The starting design is a 93-residue helical minibinder that sits with its first two helices against a putative pectin degradation protein from Actinomycetes.

Target sequence: MTTEHTPGAGPLPGRPKAYRFDQMPVELLTPGLSRSGIRSDGSLVTINWFEPGFRSSGQHSHPFDQLSFVLSGTLEFFVGDEVYVLEAPAVLHIPGDVPHGAQPVGDERVLNIDIFAPVRDDYRALTAYQDAEHADRSPSLQPRQNKE

Starting binder: MSPQTQRDIERLMAEADRIMSAFVNRVLRDFKRDGATEEDFEIGLEQLRAFPDYLLKRWAAAGGGGLDEVAARLEAIYEEFDRLFRAGYRALQ

Predicted starting complex, target first:
Amino acid sequence: MTTEHTPGAGPLPGRPKAYRFDQMPVELLTPGLSRSGIRSDGSLVTINWFEPGFRSSGQHSHPFDQLSFVLSGTLEFFVGDEVYVLEAPAVLHIPGDVPHGAQPVGDERVLNIDIFAPVRDDYRALTAYQDAEHADRSPSLQPRQNKE
Amino acid sequence: MSPQTQRDIERLMAEADRIMSAFVNRVLRDFKRDGATEEDFEIGLEQLRAFPDYLLKRWAAAGGGGLDEVAARLEAIYEEFDRLFRAGYRALQ
Repeated sequence: MTTEHTPGAGPLPGRPKAYRFDQMPVELLTPGLSRSGIRSDGSLVTINWFEPGFRSSGQHSHPFDQLSFVLSGTLEFFVGDEVYVLEAPAVLHIPGDVPHGAQPVGDERVLNIDIFAPVRDDYRALTAYQDAEHADRSPSLQPRQNKE
Repeated sequence: MSPQTQRDIERLMAEADRIMSAFVNRVLRDFKRDGATEEDFEIGLEQLRAFPDYLLKRWAAAGGGGLDEVAARLEAIYEEFDRLFRAGYRALQ
């Protein structure tokens, strides 16, 4: 079976690119939870914003593990029958095939970063913008020389 | 209503269709793989209901016109996906 190359997969061309979070495409997963993505050749990072009052609609699993960072606010993780309350800054490792869900605690917006390896096929659309950006020599952030 | 407002409304409807479709597909896939309680389904129904409300509020806050049309069309899209979500959940029982 031959897999056709598509945006959001495979090697990214060689130049460094810098991104501000507010310049990345944002996907609204559900009211109260929005997501951006960025990938390398071998990893995927999702940038997730939870608004106060969002409630998890159950748990989900996948065969690969993840590292779930909480960088602002407090995020409650449901992992099977257990609850882990992560006050920023914190990280939770969730092994593959372990059901989990999350919801914010308190009045603060939560910034959660999830890291996966290898790159997830189901998130190709989330990172496809990077293929176009790496083909374009006009980056969204201007590089600076690290000398005078 | 201006042609620009009409184009903006069509963009909003395409967005609504896309995100509600993605929601239903994702949640039903998770229910199938990992199971779902009746409470999980009820929360999912509430979350799906929130899409048209959220989008109408966002449109109004941005000064968007044609509020009656926008509300009606968002409701119609929601009703289609509500039906599909309920049918999909029922099929998992």

Helix 1 reaches a target strand at L29 and T30 and a loop at H60 and S61. Helix 2 lies along the target's R55, S57 and G58, then continues over P31, T30 and L28. All structures and binding outcomes here are computational estimates, and none has been measured. Each trial makes one substitution in the binder and compares it with the reference, the best design so far.

## Trial 1: Y54L

Q: What happens when Y54L trades an aromatic ring for leucine on helix 2?

A: The variant ties with the reference in silico, so Y54 stays. Leucine rests against the target's L28 and P31 as tyrosine does, and the binder's F51 now reaches L28 too. This nonpolar patch appears not to need a ring.

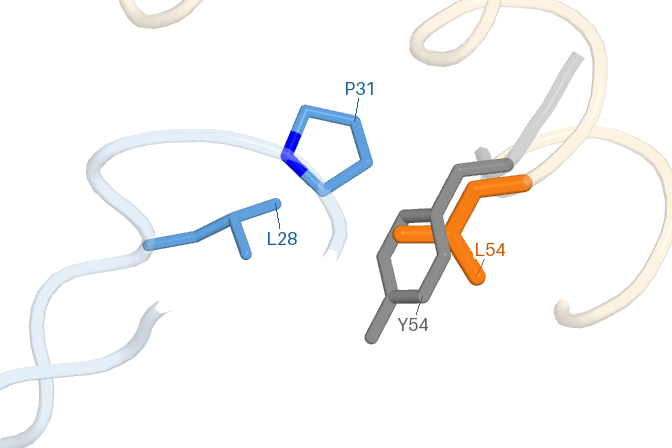
Y54L beside target L28 and P31, with the old side chain gray, the new one orange and target residues blue. These views use one predicted model apiece and draw its polar contacts as dashes; only those that persist from model to model count as bonds in the text.

## Trial 2: R33Q

Q: How does R33Q, a neutral amide in place of a positive charge on helix 1, fare?

A: It outperforms the reference in silico and is carried forward. Arginine hydrogen-bonds to the backbone of the target's S61. Glutamine keeps that bond and adds one to the serine's side chain, which may explain the gain.

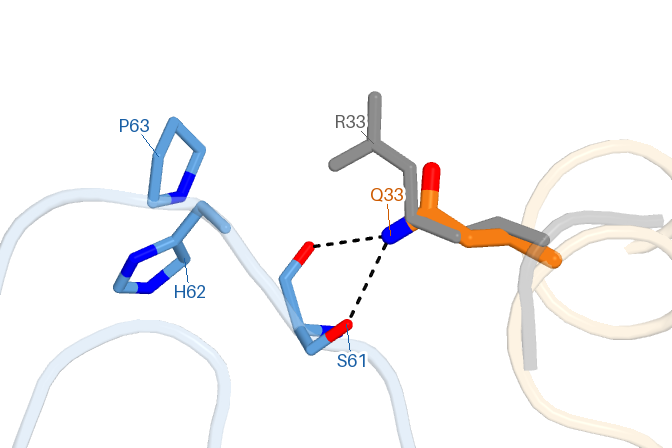
R33Q with target S61, H62 and P63.

## Trial 3: F31Y

Q: F31Y adds a hydroxyl to a ring on helix 1. What follows?

A: Predicted binding improves, and this variant becomes the reference. Phenylalanine only grazes the target's S57, whereas tyrosine hydrogen-bonds to its backbone. The hydroxyl seems to give an already nearby ring a polar hold on the loop.

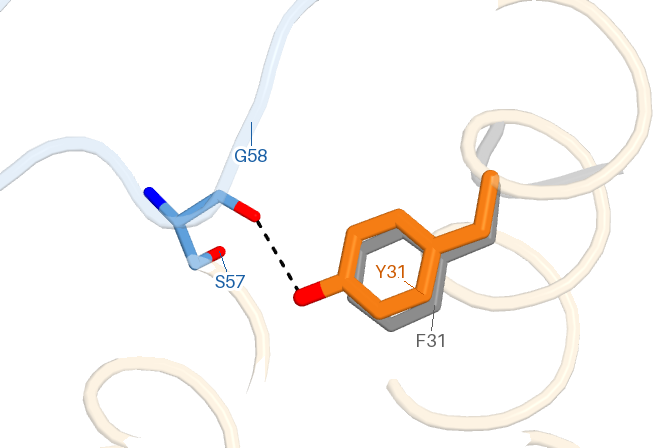
F31Y with target S57 and G58.

## Trial 4: G44Q

Q: What does G44Q do by giving a helix 2 glycine a side chain?

A: It underperforms by a wide margin in silico and is dropped. Glycine just brushes the target's S57. With glutamine, the binder adopts a different pose, in which the new residue hydrogen-bonds to the backbone of target G53. The original arrangement probably has no room for it.

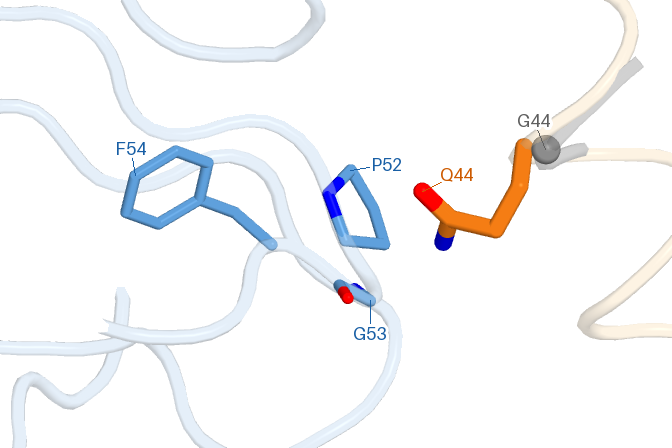
G44Q with target P52, G53 and F54, the old binder overlaid on the new pose.

## Trial 5: Q47N

Q: Does shortening an amide on helix 2 with Q47N matter?

A: Yes, Q47N outperforms the reference in silico and joins R33Q and F31Y. Both amides lie against the target's T30 and hydrogen-bond to the backbone of its R55, but asparagine gives up a bond to target S57. The contacts do not explain the gain, though the shorter side chain may fit with less strain.

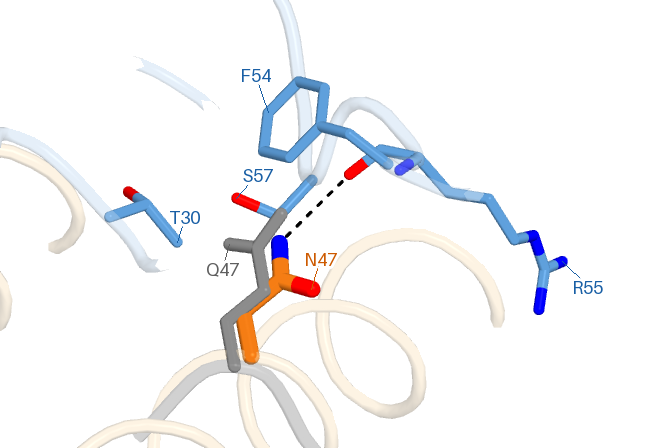
Q47N among target T30, F54, R55 and S57.

## Trial 6: D40E

Q: How does D40E, a longer acid on helix 2, compare?

A: The computed result is about the same, and D40 remains. Either acid sits against the target's S57 and G58, suggesting that this spot tolerates extra length without rewarding it.

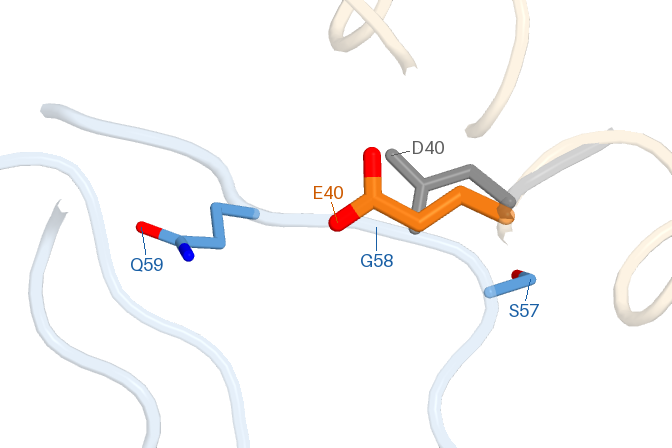
D40E near target S57, G58 and Q59.

## Trial 7: F81K

Q: What comes of F81K, which puts a charge in place of a ring on helix 3?

A: It draws level in silico and is not kept. Neither residue has a steady contact with the target. Elsewhere, the binder's R18 gains a salt bridge to target E27, while its E15 comes near that same negative charge. The binder also loses E39's salt bridge to target R55 and N47's contact with target T30. These changes may offset one another.

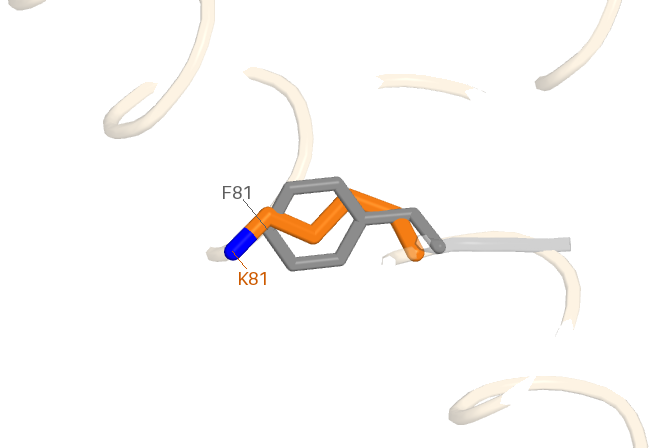
F81K, with no target residue close enough to be drawn.

## Trial 8: D30S

Q: D30S replaces an acid on helix 1 with a small alcohol. What is the effect?

A: Predicted binding holds steady, so the reference stands. Serine meets the target's H60 just as aspartate does, so that contact does not appear to depend on a negative charge.

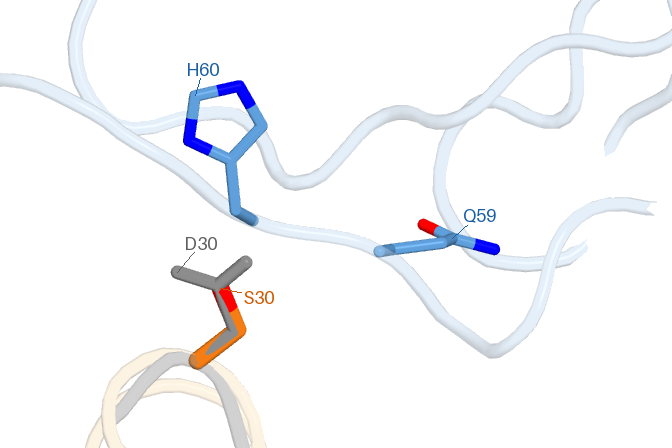
D30S beside target Q59 and H60.

## Trial 9: Y54F

Q: What if Y54F removes only the hydroxyl from this helix 2 tyrosine?

A: The two designs perform alike in silico, and tyrosine is retained. Phenylalanine still covers the target's L28 and P31. Together with Y54L, this points to nonpolar packing as the position's job.

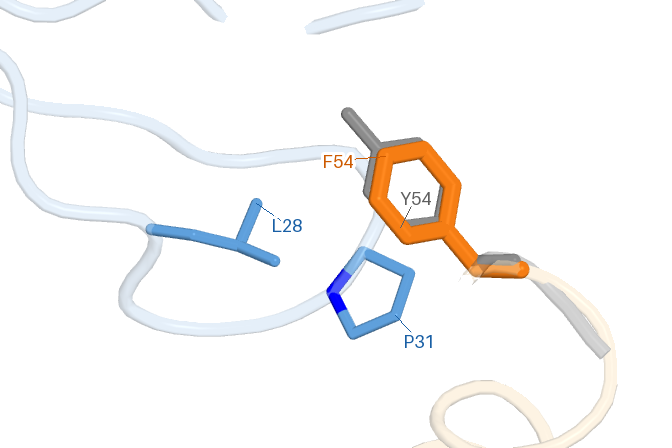
Y54F against target L28 and P31.

## Trial 10: R58S

Q: How does the design respond to R58S, late in helix 2?

A: It matches the reference in silico, and R58 stays. Neither arginine nor serine engages the target consistently. A salt bridge appears between binder R18 and target E27, without an evident benefit.

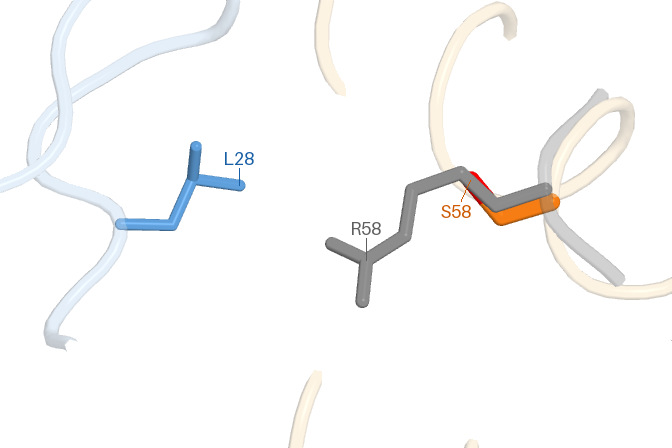
R58S with target L28.

## Trial 11: G44I

Q: What happens when G44I places a branched, nonpolar side chain on helix 2?

A: The variant underperforms heavily in silico and is discarded. Where glycine sits lightly against the target's S57, isoleucine leaves the binder with no reliably predicted placement. Since polar glutamine also does poorly here, size is the likely problem.

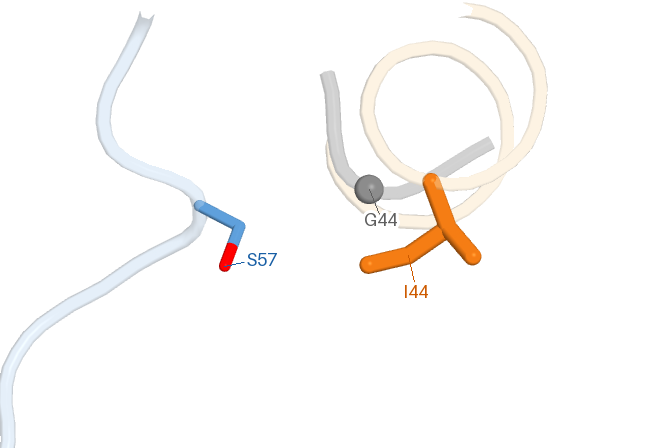
G44I next to target S57.

## Trial 12: D34S

Q: Does D34S, near the end of helix 1, change the prediction?

A: It comes out about even, so D34 is kept. Aspartate touches the target's H60 and P99 and hydrogen-bonds to both the backbone and side chain of S61. Serine retains only the P99 contact. The binder's Q33 now also packs against S61, which may compensate.

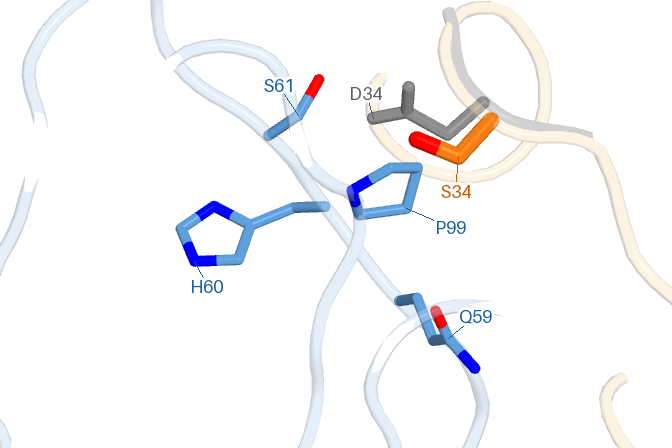
D34S with target Q59, H60, S61 and P99.

## Trial 13: R26Y

Q: R26Y exchanges a flexible, charged residue on helix 1 for an aromatic one. How does it do?

A: In silico it greatly underperforms the reference, which keeps R26. Arginine lies along the target's L29 and hydrogen-bonds to its backbone, while tyrosine makes no lasting contact. The pose shifts, and binder N47 loses touch with target T30. Arginine's reach and hydrogen-bond donors probably anchor the helix to this strand.

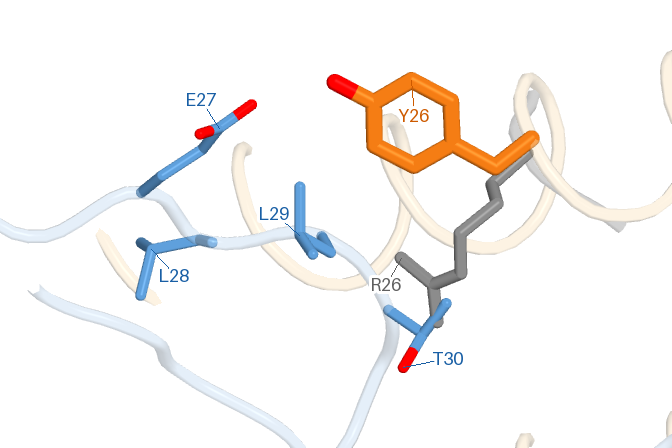
R26Y with target E27, L28, L29 and T30, the old binder overlaid on the new pose.

## Trial 14: A50Q

Q: What is the result of enlarging a helix 2 alanine with A50Q?

A: The computed outcome is a tie, leaving A50 in place. Both residues contact the target's P31. There seems to be space for glutamine, but its amide picks up no hydrogen bond to the target.

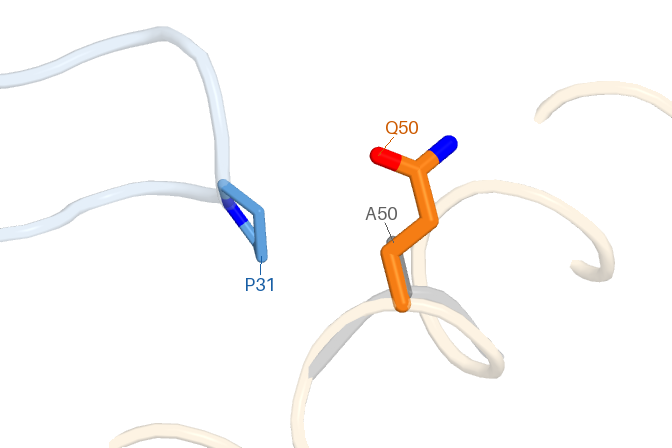
A50Q beside target P31.

## Trial 15: N47D

Q: N47D turns a helix 2 amide into an acid of similar shape. What does that do?

A: It underperforms severely in silico, and N47 stays. Asparagine contacts the target's T30 and bonds to the backbone of R55, but with aspartate the binder cannot be placed with confidence. Asparagine and glutamine can both donate a hydrogen bond to a backbone carbonyl. Aspartate cannot, and burying its charge probably adds to the cost.

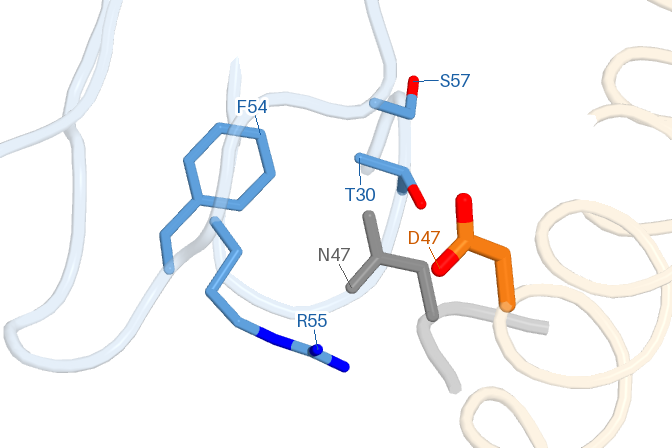
N47D among target T30, F54, R55 and S57.

## Trial 16: Q33H

Q: How does Q33H, a polar ring on helix 1, measure up?

A: It is on a par with the reference in silico, so Q33 remains. Histidine loses glutamine's bond to the backbone of target S61 but keeps the one to its side chain. Arginine has only the backbone bond, so reaching the serine hydroxyl, or shedding the positive charge, may be what counts.

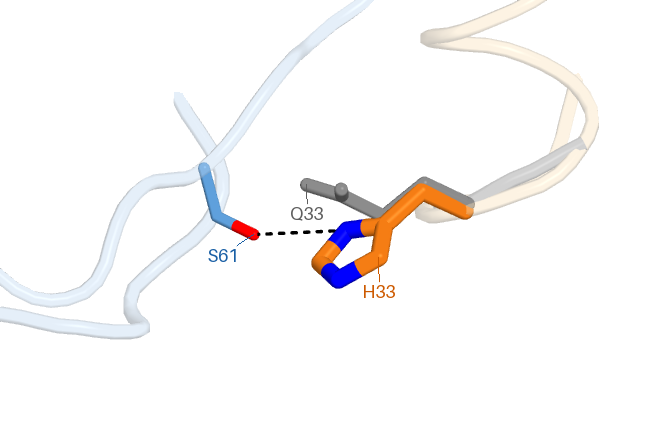
Q33H next to target S61.

## The resulting design

The best design overall carries F31Y, R33Q and Q47N. It far outperforms the starting design in silico, and its interface is predicted with confidence.

Final binder: MSPQTQRDIERLMAEADRIMSAFVNRVLRDYKQDGATEEDFEIGLENLRAFPDYLLKRWAAAGGGGLDEVAARLEAIYEEFDRLFRAGYRALQ

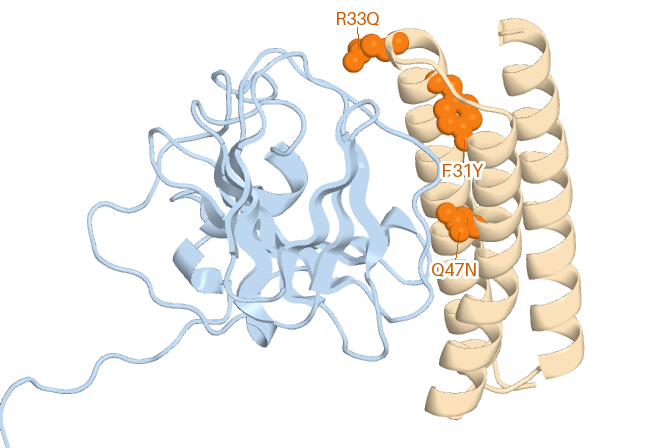
The whole final complex, with the target pale blue, the binder pale orange and side chains that differ from the start as orange spheres.

## What this target wants

The predictions favor a binder that hydrogen-bonds to the target's exposed backbone: arginine at 26 for target L29, tyrosine at 31 for target S57, and an amide at 47, preferably asparagine, for target R55. At binder position 33, they favor glutamine or histidine reaching the side chain of target S61.

Around these bonds, the binder's F23, F51 and Y54 cover the patch formed by target L28, T30 and P31, with leucine or phenylalanine serving about as well at 54. Binder E39 and E46 form salt bridges to target R55, though no trial tests them directly. Binder positions 30, 34, 40 and 50 tolerate the substitutions tried.

For predicted binding, the changes to avoid are bulk in place of the binder's G44, an acid at 47 and tyrosine in place of R26.